User: The target is a MarR-type helix-turn-helix domain protein from Hyphomicrobiales, and the binder is a nanobody.

Target: MVRREDTESDRVGDLAAGDFELFRHLPHLLRRAHFEAEALFPLVYGEEVTSRQLALLTAVGQRPGLSQSAVAQQIGIDLNTCSDLVARLVAKKLLRRERSQIDGRTYALHLAPKGGRAFEEGIEKAAAYRESVSRRLTPAEHERLVVLLRRLLGLESSKL

Starting nanobody: QVQLVESGGGLVQAGGSLRLSCAASGYLGNILVMGWFRQAPGKEREGVAAMDYDGDFTLYADSVKGRFTISRDKGKNTVYLQMDSLKPEDTATYYCAAFRISDDDEVKIHWGQGTQVTVSS

Here is the predicted structure of the unmutated complex.
């Protein structure tokens, strides 16, 4: 009897349910960790903004006058999603938009005063949020996980 | 379907204590965290305290650290908020919340009806 290599055991669609351990499957673990981080966000930051909304406000706060397409690219969302997000933030008076003086077909984005407070609060609470996400890890385990995730994502820099 | 029922609110003098209870019932699978939020008139709802459903982690807002304690009854799906050294600034409607991941992998927040806490000077 010839056995296949273990690579087939990593394919969810090809595995029998009794042989598969979902809680040792890296893609599932990454997905679950992401959703837990999202669940913890409002516990630290409240409900005024979502994590995606805060990311957009942060991008604009760090570089006032960014176009919607530039913001979409920076925070990793498609343009239609970004347009909806901008509209919601303008309606909440967290964001202002003006027609671009360089390209009259786009909008330049700026924080409204309320959005500026949300941006500043985001920076102040970042350590508490990070600690809540890593709450079951020691500081050494947290640092190790960060190193491994950076390698996984191709973000590893030179050592030290 | 998760049901959350708060109790224990009321009127108390500054410096006093109250204990809030939140009884959870219905479908309780995949709950990650339970906690308490509060909303004062004219303000946004804010997080007060939270704890892991199946762990030891607790989280407190800075304004309540050292005065409030969140806990859970092991034999019942009940979360408590012990509030000591109450201040007029703690006056708010307090809401219990349960955070879960739904079948479609979205975070769902289930809210109780709220219970009023009023701290007189």
């Amino acid at each position: 009897m010839v056995r296949r290599e273990d690579t087939e055991s990593d394919r969810v669609g090809d595995l029998a349910a009794g042989d598969f351990e979902l809680f040792r499957h890296l893609p599932h673990l990454l997905r679950r960790a992401h959703f837990e981080a999202e669940a913890l966000f409002p516990l630290v930051y409240g409900e005024e903004v979502t994590s995606r909304q805060l990311a957009l406000l942060t991008a604009v706060g760090q570089r006032p006058g960014l176009s919607q397409s530039a913001v979409a690219q920076q925070i990793g969302i498609d343009l239609n999603t970004c347009s909806d997000l901008v509209a919601r933030l303008v309606a909440k008076k967290l964001l202002r938009r003006e027609r671009s003086q360089i390209d009259g077909r786009t909008y330049a984005l700026h924080l409204a005063p309320k959005g500026g407070r949300a941006f500043e609060e985001g920076i102040e609470k970042a350590a508490a949020y990070r600690e809540s996400v890593s709450r079951r890890l020691t500081p050494a385990e947290h640092e190790r996980l960060v190193v491994l995730l950076r390698r996984l994502l191709g973000l590893e820099s030179s050592k030290l | 379907q998760v049901q959350l029922v708060e109790s224990g609110g009321g009127l108390v003098q500054a410096g006093g204590s109250l204990r809030l209870s939140c009884a959870a019932s219905g479908y309780l699978g995949n709950i990650l965290v339970m906690g308490w939020f509060r909303q004062a008139p004219g303000k946004e709802r804010e997080g007060v305290a939270a704890m892991d459903y199946d762990g030891d982690f607790t989280l407190y807002a800075d304004s309540v650290k050292g005065r409030f304690t969140i806990s859970r009854d092991k034999g019942k799906n009940t979360v408590y908020l012990q509030m000591d050294s109450l201040k007029p600034e703690d006056t708010a409607t307090y809401y219990c919340a349960a955070f879960r991941i739904s079948d479609d992998d979205e975070v769902k927040i289930h809210w109780g009806q709220g219970t009023q806490v009023t701290v007189s000077s």

How does this design sit on the target?

Advisor: It has no reliably predicted placement, so no contacts can be assigned. All structures and binding effects here come from computation rather than experiment. Numbering runs sequentially along each chain, without an antibody scheme. Each variant is compared with the template, the best design so far.

User: What does V33M + F99K + I101W do?

Advisor: Val33 lies in the nanobody's CDR1, and Phe99 and Ile101 in CDR3, none with known partners. The combination is predicted to bind more weakly. Its placement is still uncertain, so contacts offer no explanation and no single substitution can be blamed.

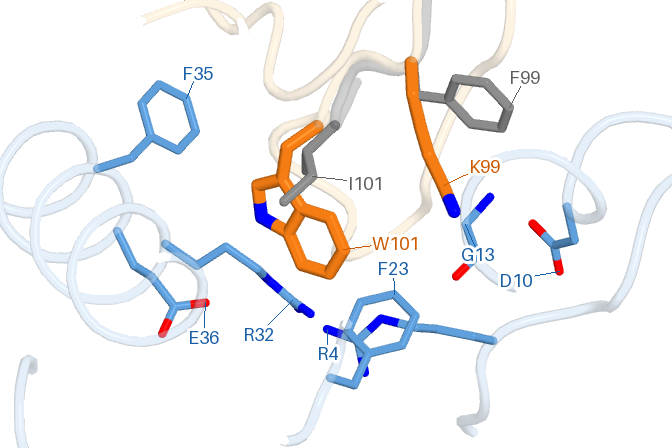
F99K + I101W near target Phe23, Arg32, Phe35 and Glu36, with the old binder overlaid on the new pose, old side chains gray, new ones orange and target residues blue. Only one of the repeated predictions is pictured each time, with dashes for its possible hydrogen bonds; the text goes by what most predictions agree on, which may be fewer bonds.

User: And V33L alone?

Advisor: Starting again from the unplaced Val33, this is predicted to stabilize the complex, and it becomes the template. The nanobody now has a defined position, with Leu33 against target Ala39 and Leu40. Leucine's extra reach probably lets it settle onto this nonpolar stretch of helix.

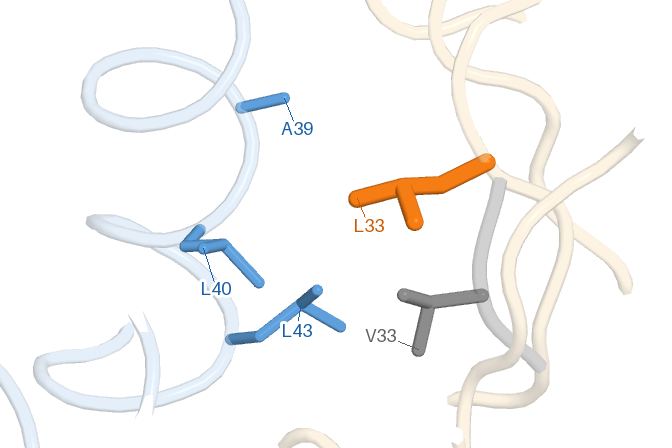
V33L with target Ala39, Leu40 and Leu43.

User: What about D52E in CDR2?

Advisor: Asp52 forms salt bridges with target loop residues Arg135 and Arg136. The variant is predicted to bind more tightly and is carried forward. Glu52 keeps the same partners, so its longer side chain may simply meet them at a more comfortable angle.

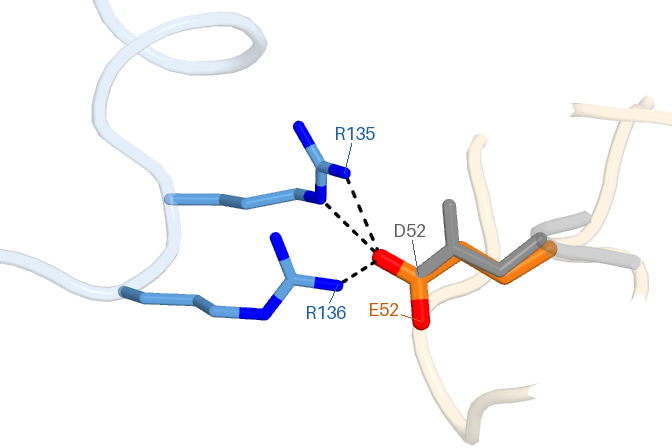
D52E with target Arg135 and Arg136.

User: How does D105F fare?

Advisor: Asp105, in CDR3, pairs with target Arg31 and rests against target Phe35. Phenylalanine is predicted to destabilize the complex. It touches both residues, but the salt bridge is gone, and binder Val107 loses target Glu38. The ring apparently cannot make up for the missing charge.

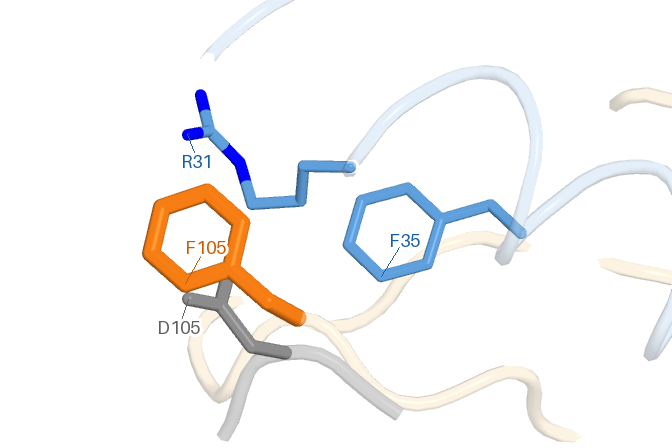
D105F with target Arg31 and Phe35.

User: What happens with F99Y?

Advisor: Phe99 covers Ala39, Pro42 and Leu43 on the target helix. Tyrosine is predicted to destabilize the complex greatly. The nanobody no longer has a dependable position, perhaps because the added hydroxyl is pushed into a nonpolar patch without a hydrogen-bonding partner.

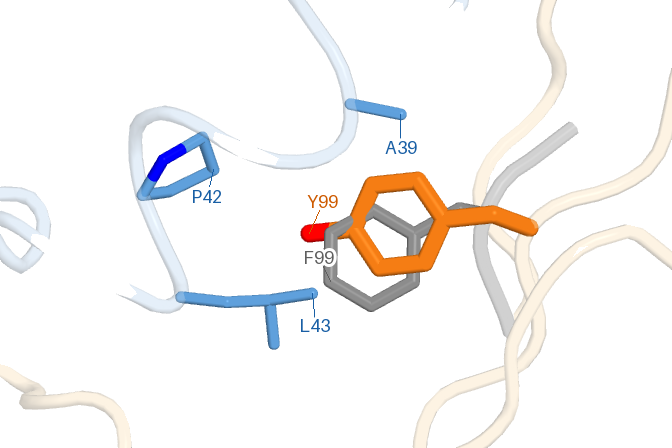
F99Y with target Ala39, Pro42 and Leu43.

User: And the same exchange in CDR2, F57Y?

Advisor: Phe57 lies against target Ser132 and Arg135. Predicted binding is essentially unchanged, so the template stays. Tyr57 keeps both contacts, and this more polar setting seems to accept a hydroxyl without rewarding it.

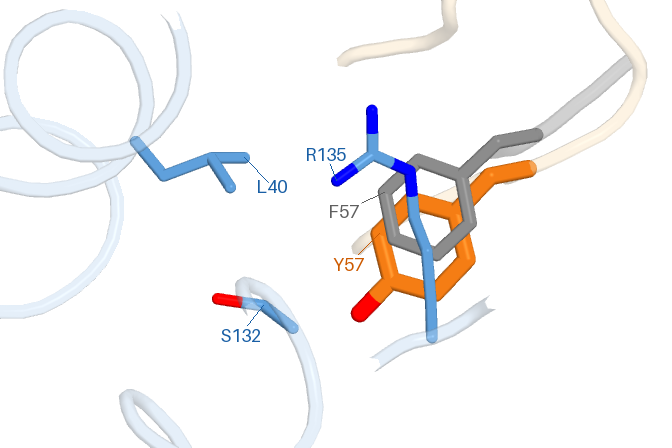
F57Y with target Leu40, Ser132 and Arg135.

User: What does L33W do?

Advisor: Leu33 contacts target Ala39 and Leu40. With tryptophan, the nanobody is predicted to bind more weakly. Trp33 keeps Leu40 but loses Ala39, suggesting that the broad, rigid ring fits this spot less well than leucine.

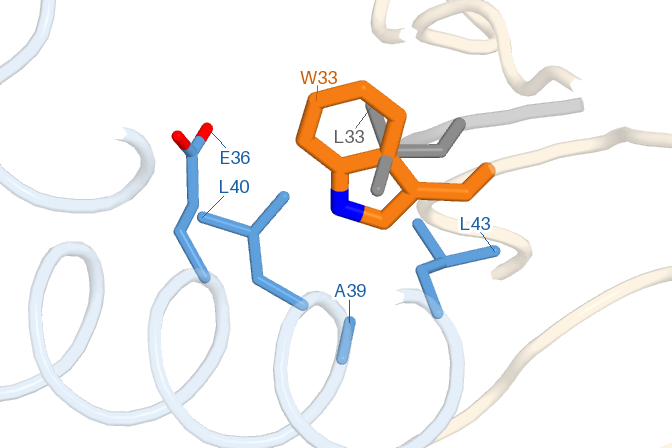
L33W with target Glu36, Ala39, Leu40 and Leu43.

User: How about Y53W?

Advisor: Tyr53, in CDR2, has no consistent partner on the target. The substitution is predicted to destabilize the complex. Trp53 finds no lasting partner either, so the contacts do not explain the loss.

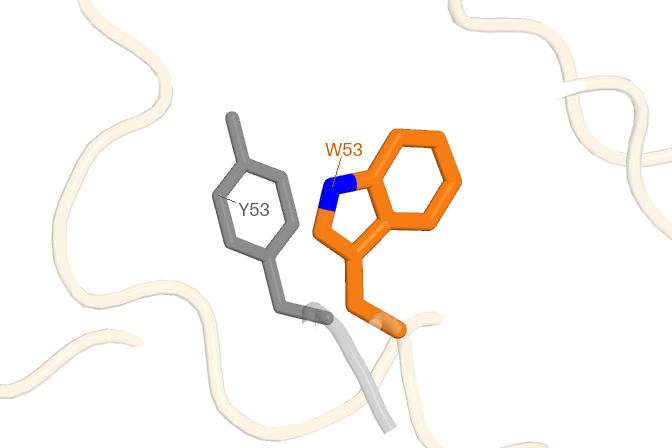
Y53W, with no target residue near enough to draw.

User: What about D105M?

Advisor: This replaces the aspartate that bridges to target Arg31 and touches Phe35. The variant is predicted to bind more weakly. Met105 lies against both but carries no charge, so the lost ion pair is again the likely cost.

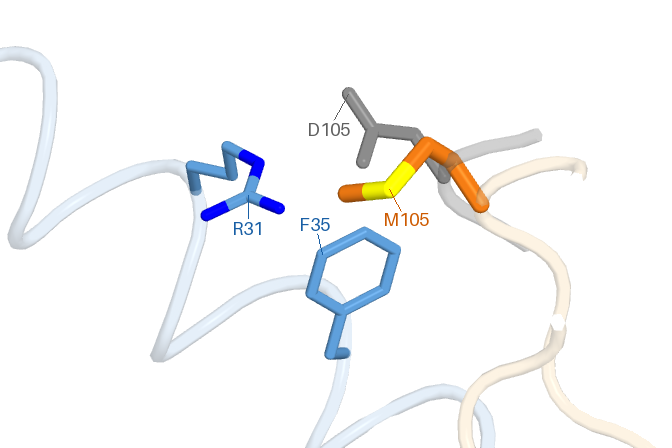
D105M with target Arg31 and Phe35.

User: And I101V?

Advisor: Ile101 leans on target Phe35. Valine is predicted to stabilize the complex and joins the template. It keeps that contact with one carbon fewer. A smaller branched group may fit more easily beside the ring, though the contacts show no difference.

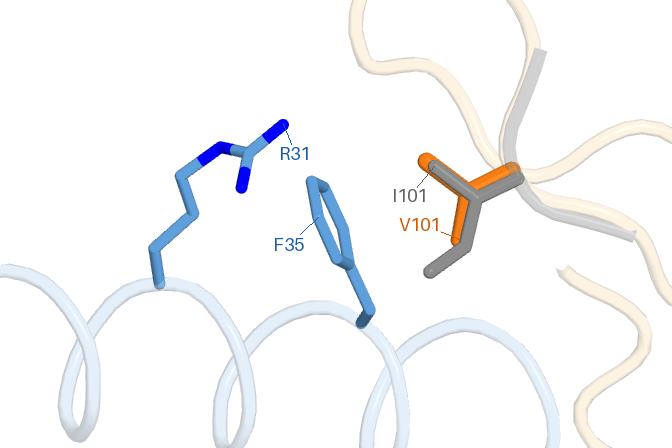
I101V with target Arg31 and Phe35.

User: How does F99I compare?

Advisor: Phe99 spans target Ala39, Pro42 and Leu43. The complex is predicted to be about as stable with isoleucine, and the template keeps phenylalanine. Ile99 holds Ala39 and Leu43 but gives up Pro42, while binder Leu32 gains target Ala39 and binder Glu44 touches target Glu48. The position appears to need nonpolar character more than an aromatic ring.

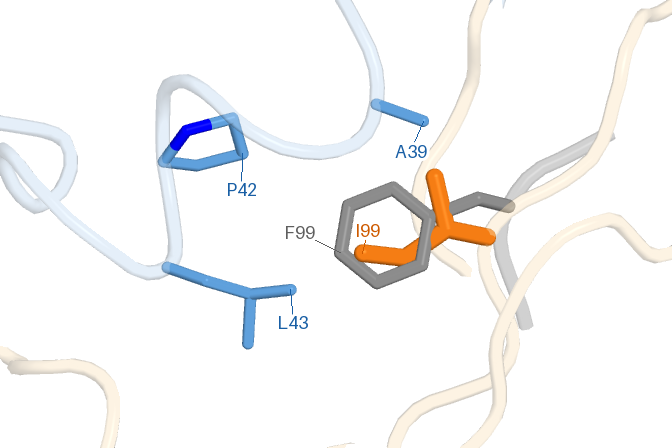
F99I with target Ala39, Pro42 and Leu43.

User: And F99R?

Advisor: The same phenylalanine, on the same patch, gives way to a positive charge. The variant is predicted to bind far more weakly. Its placement becomes uncertain, as with tyrosine, which fits the idea that this surface rejects polar groups.

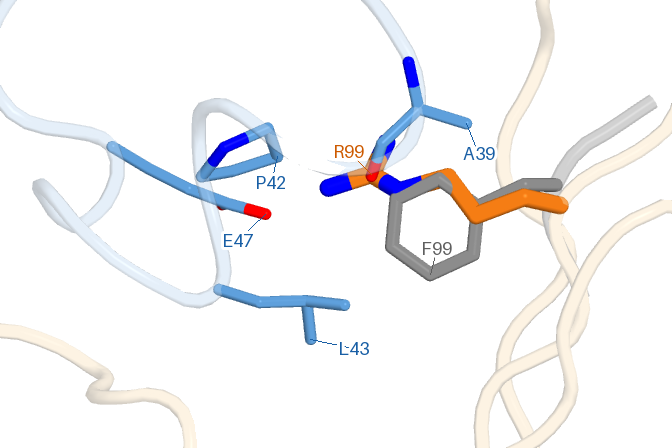
F99R with target Ala39, Pro42, Leu43 and Glu47.

User: What does D105S do?

Advisor: Serine takes the place of the aspartate that engages target Arg31 and Phe35. This is predicted to destabilize the complex. Ser105 only grazes them, probably being too short as well as uncharged. A new contact between binder Glu44 and target Glu48 does not offset that.

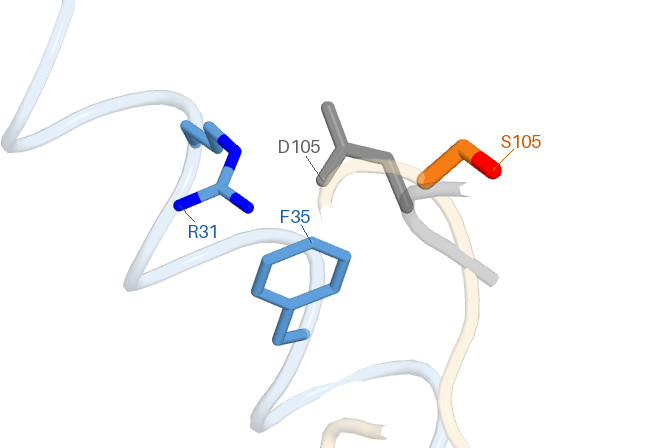
D105S with target Arg31 and Phe35.

User: What about L59W in CDR2?

Advisor: Leu59 touches target Leu43. The tryptophan variant is predicted to bind more tightly and becomes the template. Trp59 stays on Leu43, plausibly covering more nonpolar surface. Its neighbors adjust too: binder Phe57 gains target Leu40 as binder Leu33 loses it, and binder Glu52 moves near the similarly charged target Glu36.

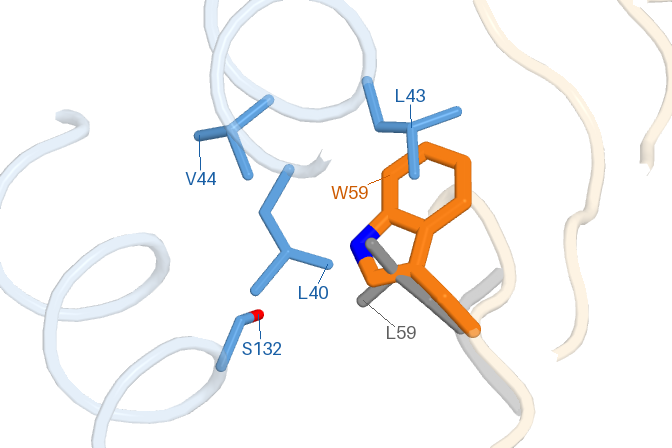
L59W with target Leu40, Leu43, Val44 and Ser132.

User: How does D105N fare?

Advisor: Asp105 has its salt bridge to target Arg31 and its contact with Phe35. Asparagine is predicted to destabilize the complex. It hydrogen-bonds to Arg31 but leaves Phe35, and binder Phe57 loses target Leu40. Because asparagine is nearly aspartate's shape, this is the clearest sign that the charge itself matters.

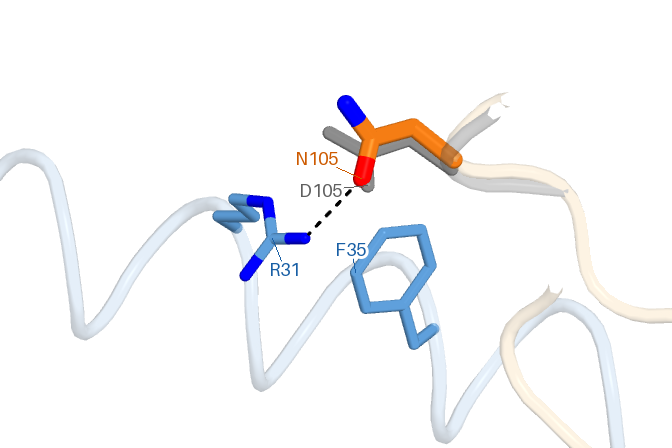
D105N with target Arg31 and Phe35.

User: What happens with L33R + F99M + I109L?

Advisor: In the template, Leu33 touches target Ala39, Phe99 covers Ala39, Pro42 and Leu43, and Ile109 in CDR3 meets Pro42. The variant is predicted to bind much more weakly. Arg33 bridges to target Glu36 and touches Leu40, but leaves Ala39 and approaches the positive Arg135. Met99 retains Ala39 and Leu43, Leu109 retains Pro42, and binder Phe57 loses Leu40. Charge at position 33 is a plausible culprit, though it is not isolated here.

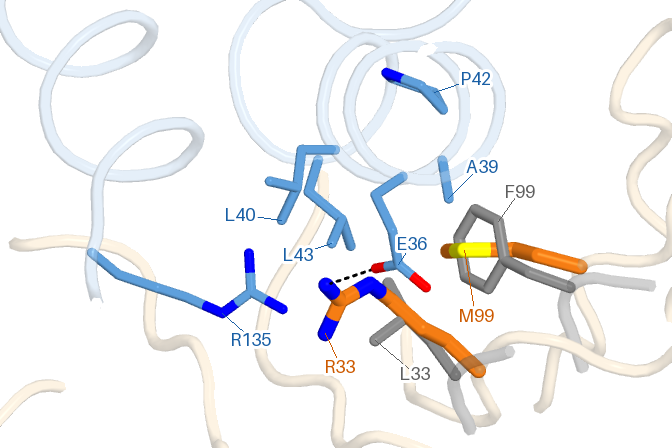
L33R + F99M with target Glu36, Ala39, Leu40, Pro42, Leu43 and Arg135.

User: And G29E + F57Y + F99M?

Advisor: Gly29, in CDR1, has no persistent target contact. Phe57 touches target Leu40 and Arg135, and Phe99 covers Ala39, Pro42 and Leu43. Together the substitutions are predicted to stabilize the complex, and all enter the template. Glu29 has no regular partner, Tyr57 keeps only Arg135, and Met99 keeps Ala39 and Leu43. Binder Leu32 gains Ala39 and Leu33 regains Leu40, so CDR1 may be seated better. F57Y alone was neutral on an earlier template, but the credit here cannot be assigned.

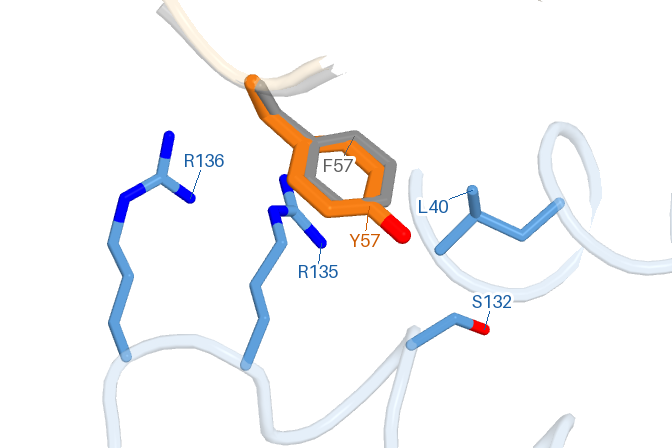
F57Y with target Leu40, Ser132, Arg135 and Arg136.

User: What about Y57T + M99F + V101G?

Advisor: Tyr57 rests on target Arg135, Met99 on Ala39 and Leu43, and Val101 on Phe35. This combination is predicted to destabilize the complex severely. Thr57 touches and hydrogen-bonds to Arg136, Phe99 keeps methionine's partners, and Gly101 hardly reaches Phe35. Binder Thr58 gains a backbone hydrogen bond to target Arg135, and Trp59 touches Leu40 and hydrogen-bonds to Ser132. However, Leu32 loses Ala39, Leu33 loses Leu40, and Glu52 loses its bridge to Arg135. The new contacts seem a poor exchange for those, though no one substitution can be held responsible.

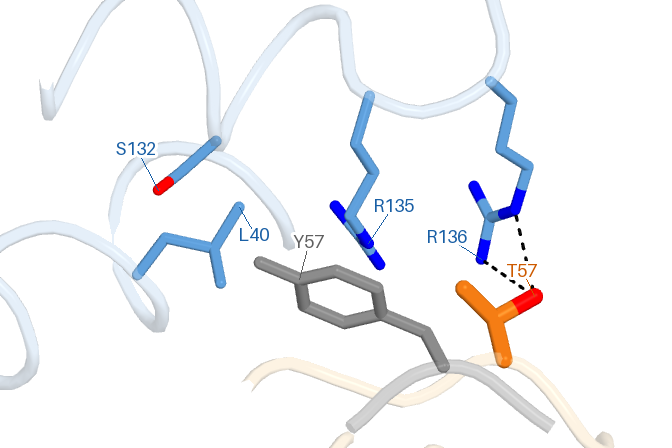
Y57T with target Leu40, Ser132, Arg135 and Arg136.

User: Which design is best overall?

Advisor: It is the one carrying G29E + V33L + D52E + F57Y + L59W + F99M + I101V. It is predicted to bind far more tightly than the starting nanobody, with a confidently modelled interface.

Final nanobody: QVQLVESGGGLVQAGGSLRLSCAASGYLENILLMGWFRQAPGKEREGVAAMEYDGDYTWYADSVKGRFTISRDKGKNTVYLQMDSLKPEDTATYYCAAMRVSDDDEVKIHWGQGTQVTVSS

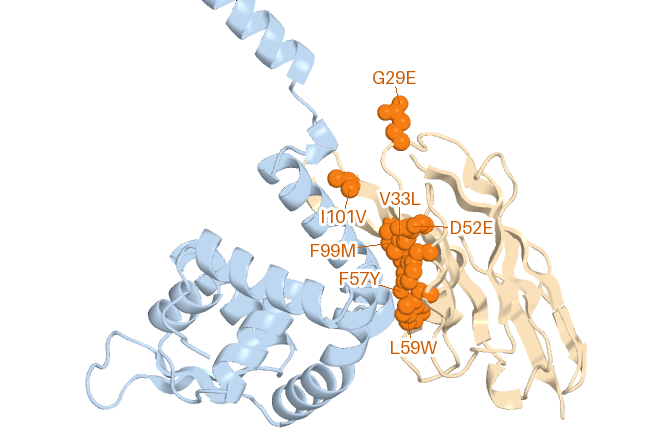
The whole final complex, with the target pale blue, the binder pale orange and side chains that differ from the start as orange spheres.

User: What does this target want from a binder?

Advisor: The predictions favor nonpolar coverage of the target's helical surface from Phe35 to Val44, flanked by acidic residues that meet its arginines.

In the center, they favor leucine at binder position 33 against Ala39 and Leu40, tryptophan at 59 against Leu43 and Val44, and valine at 101 against Phe35. Position 99 accepts phenylalanine, isoleucine or methionine over Ala39 and Leu43. Binder Leu32, Phe37, Ala50, Val107 and Ile109 complete this surface, although their preferences are not separately tested.

At the edges, the predictions favor aspartate at 105 for target Arg31, glutamate at 52 for Arg135 and Arg136, and either phenylalanine or tyrosine at 57 against Arg135. The nanobody's framework also contributes, with Arg45 forming a salt bridge to target Glu47 and Trp111 lying against it.

They disfavor polar or charged groups at 99, tryptophan at 33 or 53, and every uncharged replacement tried at 105. Arginine at 33, threonine at 57 and glycine at 101 are suspect, but appear only in combinations. In those combinations, new salt bridges or hydrogen bonds are not enough to improve predicted binding when established contacts are lost.